The target is a SpoIIAA-like protein from Leptospira. Its site combines helical surface with neighboring loops, offering a binder exposed hydrophobic side chains, backbone groups and a few charges.

Target sequence: MIIFQCPTAVTEYQEDKKIVVLTQTGKNTGASLRDSLDKGVEALIQNKAVKWLSDNRNMGTHTAEDVEWVNNDWTPRAIKAGWKKWALVQPQSALSAMSEKNLVDFFATNGIEVKIFETPEEGFKWLESV

The starting design, a helical minibinder of 93 residues: NKYLDKAEKAAEKSLDNGDTPEELVDKHVEVFGKVLKKMYEEGAENKEDIIIEIYHIGEEGLKEYKDSISDEEFDKYDNQLEEGFDKLIRKYQ

Modelled complex:
Amino acid sequence: MIIFQCPTAVTEYQEDKKIVVLTQTGKNTGASLRDSLDKGVEALIQNKAVKWLSDNRNMGTHTAEDVEWVNNDWTPRAIKAGWKKWALVQPQSALSAMSEKNLVDFFATNGIEVKIFETPEEGFKWLESV
Amino acid sequence: NKYLDKAEKAAEKSLDNGDTPEELVDKHVEVFGKVLKKMYEEGAENKEDIIIEIYHIGEEGLKEYKDSISDEEFDKYDNQLEEGFDKLIRKYQ
């Protein structure tokens, strides 16, 4: 079920799998980034879910301000909400993938189990097996 | 950091020259290419973090045009900047 949508992001909750799914396209920044991510945390809480898939294949690189907000404001709230497992479908852009690697390292340090995939299908397969 | 200083100075010079947004992007990508080559030749530490920060310097330069271009035009130039960076990065992967 789609729980947030704008031109750069779709946040879904897949009830049968208990997985929050964020799909980002282009430059998801500012208010749209914050809303797409906050709706995901809301779904984690409401459904007592712990699994998140990000399909970032067509994502542009986040701004420095957005990365700071994700690390300092959003992440503590997501962890408190019960987030534990992240399947990242890697951006095609080399620059975006490089920036996402820093977030992967940050989340792993905070106790999130993170795995990187080339396709959403592989990411779902992993999340369904754990 | 000498790599970041070079990129910052080049972006500032482009803005001071009254360059168009496209000229700023082209010059920033060119400077990035020179800095990237030097980082690999010198074995610089934290190259990925430096690369990301040089990209953000270019993006901040583009923000100086926000009052004179549309959001769609800004996104176009930002995409050109990222594509230029991606092309150069791929040479070293």

All structures and binding effects here are predictions rather than measurements, and may be mistaken.

The binder docks through helices 3 and 4. Its I51, I52, Y55 and I89 cover a patch formed by target L95 and M98. Around these, binder H56, E82 and D86 meet the target segments T61 to A64 and S93 to S96, while acidic side chains pair with target K27 and K101. Every substitution is in the binder, and each mutant is compared with the template, the best design so far.

E82L is expected to hurt. On helix 4, E82 hydrogen-bonds to target T61, including its backbone, and to S93 and S96. Leucine keeps only the packing against L95, and several helix 3 contacts also disappear. This spot seems to need a polar group.

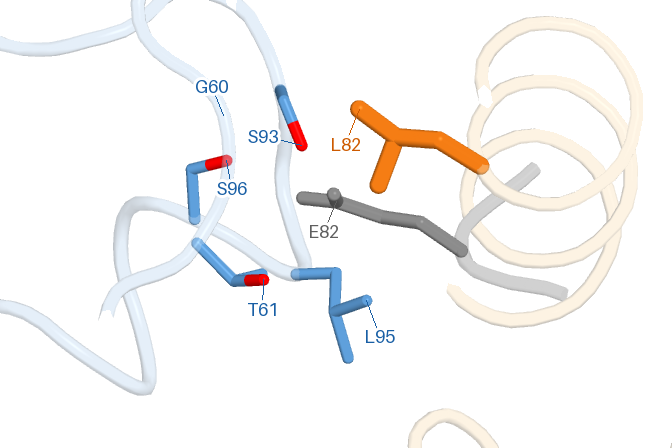
E82L near target T61, S93, L95 and S96, with the old side chain gray, the new one orange and target residues blue. Here and below, any dashes link polar atoms that lie close in one sampled model; some don't hold up in repeat predictions, and the text doesn't count them.

P21A is expected to help and becomes the template. Neither residue makes a lasting target contact from this helix 2 position. Elsewhere, binder H56 gains a hydrogen bond to the target H62 backbone and E82 loses its bond to target S93, so the benefit is probably indirect.

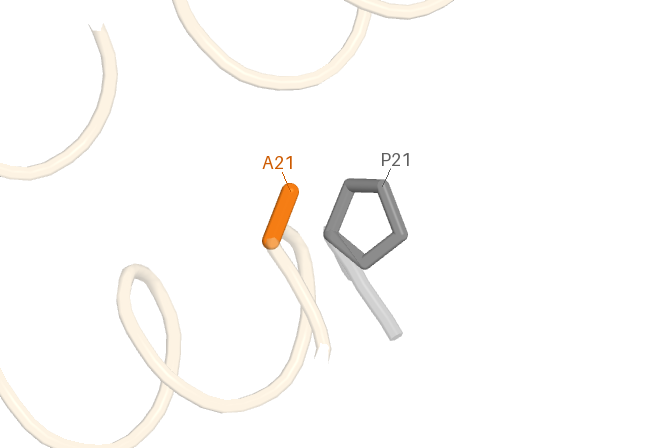
P21A, with no target residue near enough to show.

Together, H56L/D86Q is expected to hurt badly. On helix 3, leucine still lies against target T63 and A64 but cannot make histidine's backbone hydrogen bonds. On helix 4, the longer glutamine keeps bonds to target S93 and the L95 backbone but loses the A94 backbone. Either loss could be responsible.

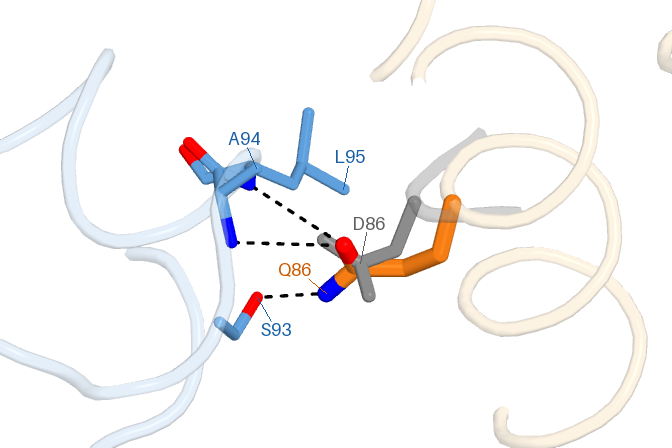
D86Q beside target S93, A94 and L95.

The mutant D78Y is expected to hurt. Its helix 4 salt bridge to target K27 gives way to packing. Binder E82 now pairs with that lysine, and H56 loses its bond to the target H62 backbone, suggesting that the bulky ring disturbs nearby polar contacts.

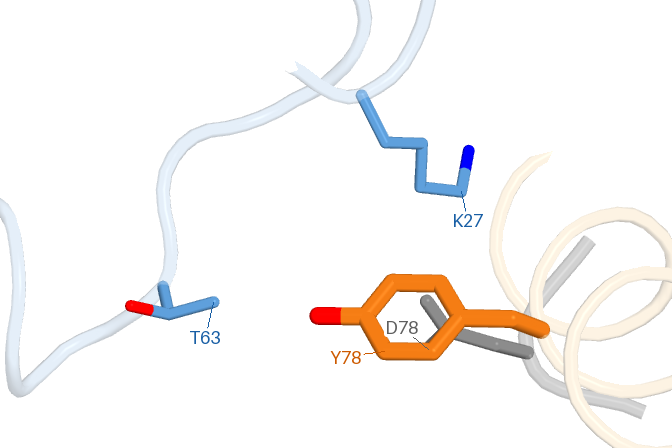
D78Y with target K27 and T63.

D49H/D86M/Q93W is expected to hurt severely. In the template, D49 hydrogen-bonds to target N102, D86 bonds to S93 and the A94 and L95 backbone, and the binder's terminal Q93 only grazes the target. Methionine cannot replace those D86 bonds, but the mutant has no reliable docked structure, so the cause stays open.

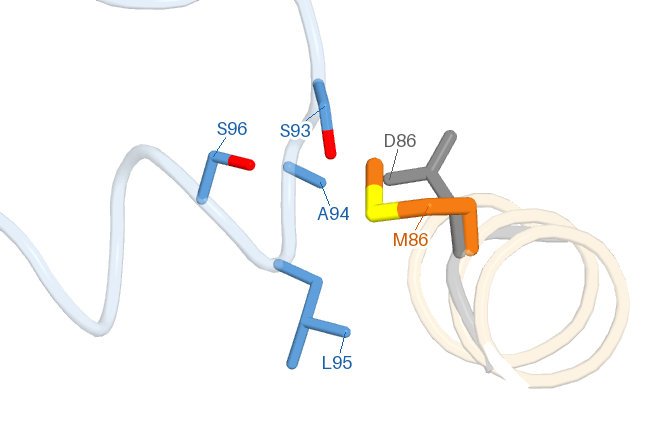
D86M overlaid on the template's pose, near target S93 to S96.

The pair I52V/E59D is expected to help, and both substitutions are carried forward. These helix 3 side chains shrink while keeping their partners: valine rests on target M98 and S99, and aspartate pairs with K27. Shorter side chains may cost less to hold in place, though the unchanged contacts do not explain the gain.

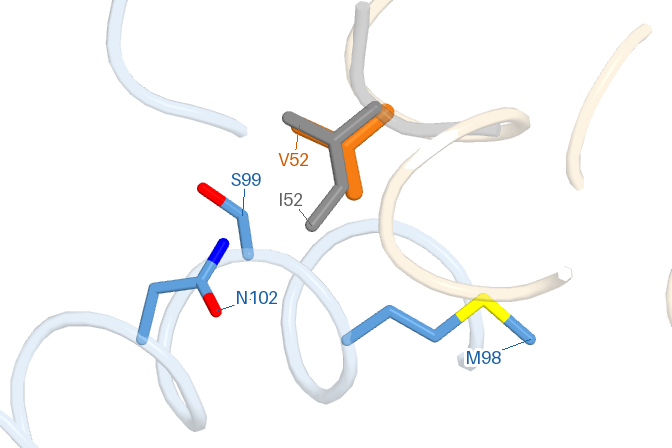
I52V against target M98, S99 and N102.

D75N/D78S/R90Y, all on helix 4, is expected to help and gives the new template. Tyrosine preserves arginine's hydrogen bond to the target Q92 backbone and adds packing on A94. Position 75 has no stable target contact before or after, and S78 gives up the salt bridge to target K27. That bridge is thus dispensable in this combination, although no single substitution can be credited.

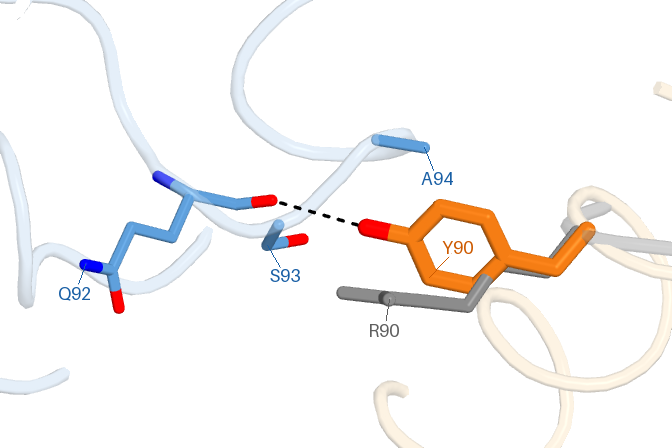
R90Y beside target Q92, S93 and A94.

D49N is expected to make little difference, so the template keeps D49. This helix 3 aspartate now only brushes target N102, whereas asparagine hydrogen-bonds to it. An extra bond may gain little where water competes for the same groups.

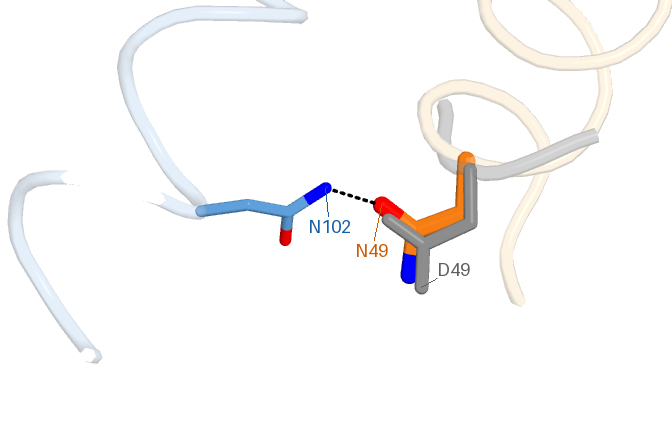
D49N with target N102.

The combination I51L/E82L/D86S is expected to hurt greatly. It alters the packing of I51 on target M98 and removes the carboxylates that bond to the target backbone at T61, A94 and L95. The mutant cannot be placed with confidence. E82L was already unfavorable alone, but its share here is unknown.

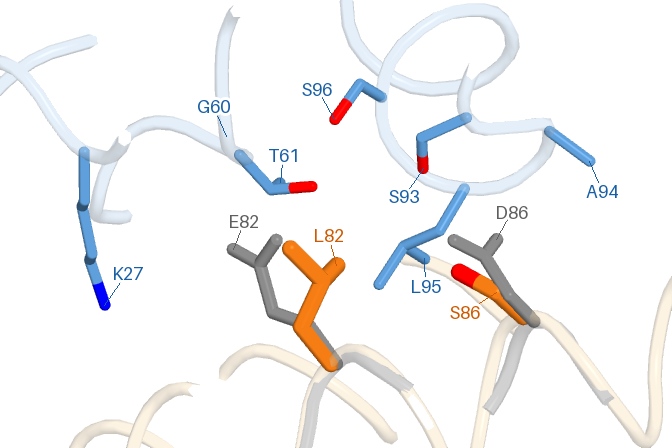
E82L/D86S overlaid on the template's pose, near target G60, T61 and S93 to S96.

E48K/I89D is also expected to hurt greatly. E48 normally lies on target M98 and pairs with K101, while I89 covers L95 and M98. No dependable pose emerges, but a lysine facing a lysine and a carboxylate facing a hydrophobic patch are both plausible causes.

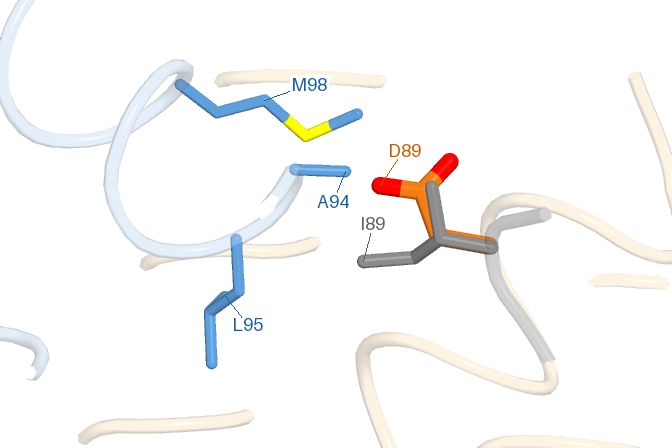
I89D overlaid on the template's pose, beside target A94, L95 and M98.

E48I/H56M/D86T is expected to do serious harm. The replaced residues supply the salt bridge to target K101 and backbone hydrogen bonds at H62, A94 and L95. Losing these together may be too costly, although the docking is too uncertain to show the new contacts.

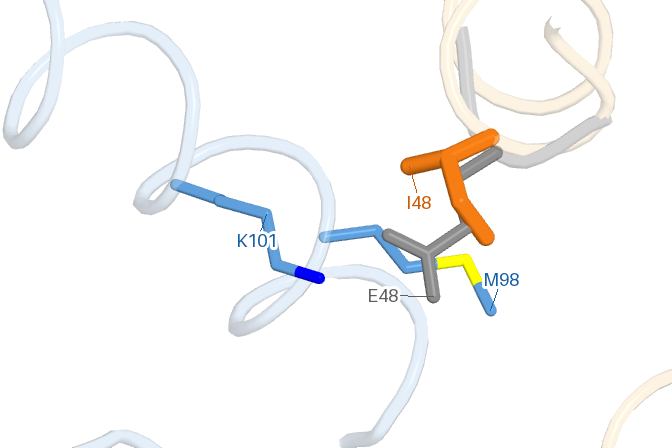
E48I overlaid on the template's pose, with target M98 and K101.

A7L/E82D is expected to hurt. Position 7, on helix 1, makes no steady target contact in either form. D82 leaves target G60 and T61 to pair with K27, which loses its bridge to binder D59 and gains a bond to S78. Aspartate may be too short to reach the T61 backbone, though an effect of A7L on the fold cannot be excluded.

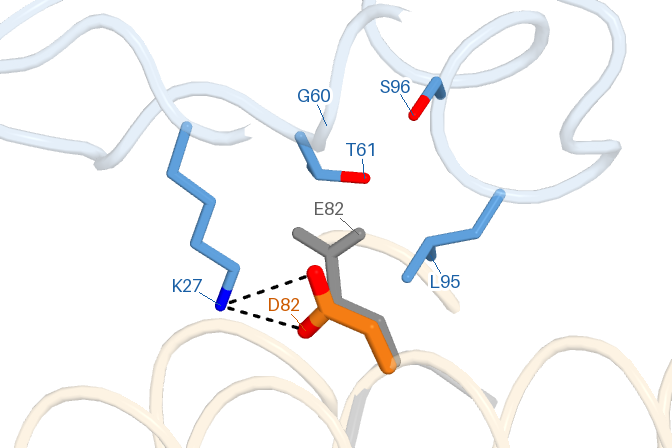
E82D among target K27, G60, T61, L95 and S96.

Combining V52L/H56Q/Y90K is expected to hurt. Leucine still contacts target M98 and S99, and glutamine keeps histidine's contacts while adding a bond to the A64 backbone. Lysine stays against target A94 but loses the Q92 backbone bond, and binder F85 comes off target L95. Those losses may matter, but the three effects cannot be separated.

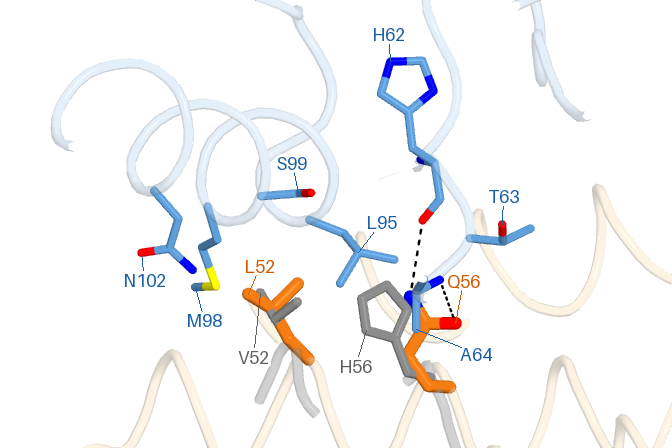
V52L/H56Q near target H62 to A64, M98 and S99.

H56D/D59T is expected to hurt badly. Aspartate gives up the bond to the target H62 backbone and the packing on T63, scarcely reaching A64, while threonine loses the K27 salt bridge. Binder S78 and E82 take up K27, apparently without compensating, and F85 again leaves target L95.

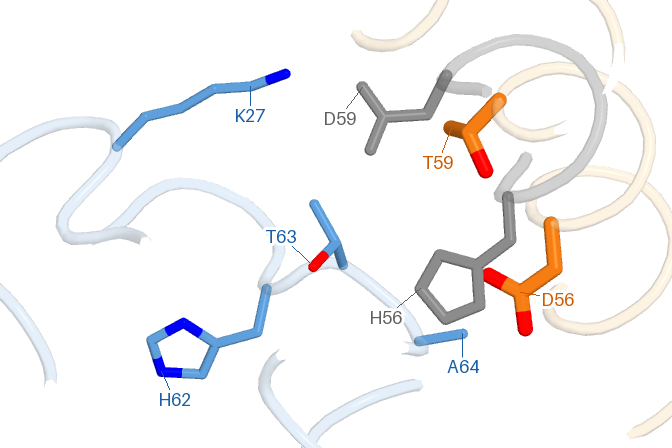
H56D/D59T with target K27, H62, T63 and A64.

On its own, D86T is expected to hurt. Aspartate bonds to target S93 and the backbone of A94 and L95 at the start of a helix, where free NH groups suit a carboxylate. Threonine only skims S93 and L95, and binder F85 loses its packing. D86 therefore appears to cap the target helix.

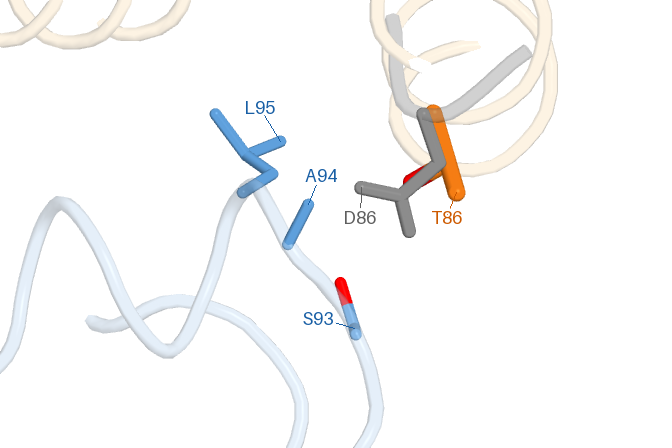
D86T beside target S93, A94 and L95.

The substitution Y55M is expected to hurt. From helix 3, tyrosine lies against target T61 and L95 and hydrogen-bonds to K27, whereas methionine hardly reaches any of them. Binder E48, E82 and D86 each lose a contact too, so the rigid ring may help seat the wider interface.

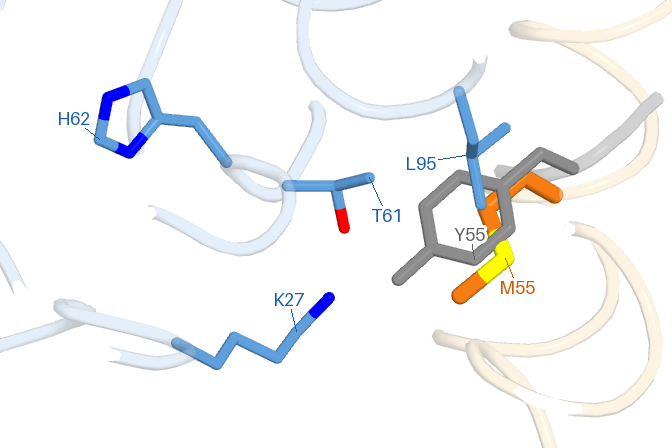
Y55M among target K27, T61, H62 and L95.

Y55F/D86V/I89K is expected to hurt severely. It removes the hydroxyl that bonds to target K27, replaces the capping carboxylate, and puts a charge where isoleucine covered L95 and M98. Without a trustworthy pose, each remains only a possible cause.

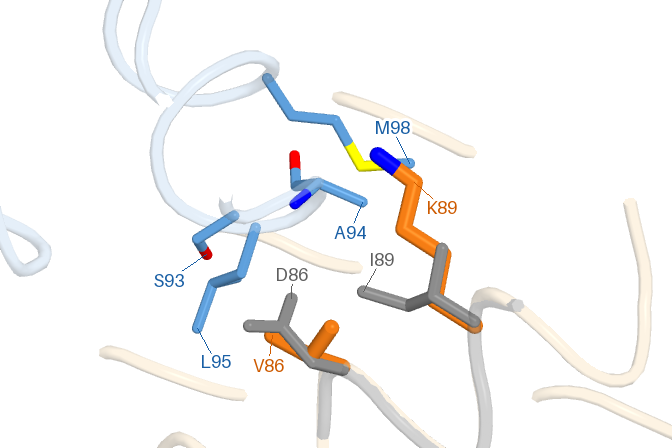
D86V/I89K overlaid on the template's pose, near target S93, A94, L95 and M98.

The best design overall carries P21A/I52V/E59D/D75N/D78S/R90Y. It is predicted to be far better than the starting binder, and its interface is modelled with confidence.

Final sequence: NKYLDKAEKAAEKSLDNGDTAEELVDKHVEVFGKVLKKMYEEGAENKEDIIVEIYHIGDEGLKEYKDSISDEEFNKYSNQLEEGFDKLIYKYQ

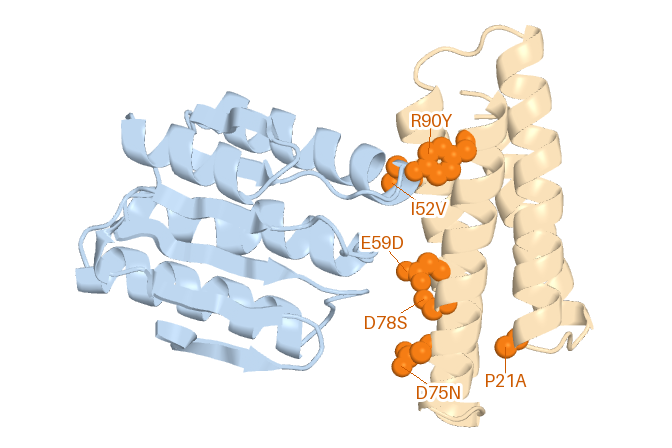
The final complex, with the target pale blue, the binder pale orange and the substituted side chains as orange spheres.

Against this target, the predictions favor a hydrophobic center ringed by side chains that hydrogen-bond to the target backbone. Binder I51, V52, F85 and I89 cover target L95 and M98, joined by the aromatic Y55. The ring calls for aspartate at 86 to cap the helix at target A94, glutamate's reach at 82 for T61, and histidine at 56 for H62. Tyrosine at 90 suits target Q92 and A94, and acids at 48 and 59 meet K101 and K27, though these choices, like H56 and the aliphatic center, were tested only in combinations.

The predictions disfavor shortening E82 or making it hydrophobic, replacing D86, removing the Y55 ring and placing a bulky aromatic at 78. Less directly, they also argue against a charge at 89 and against hydrophobic or acidic side chains at 56.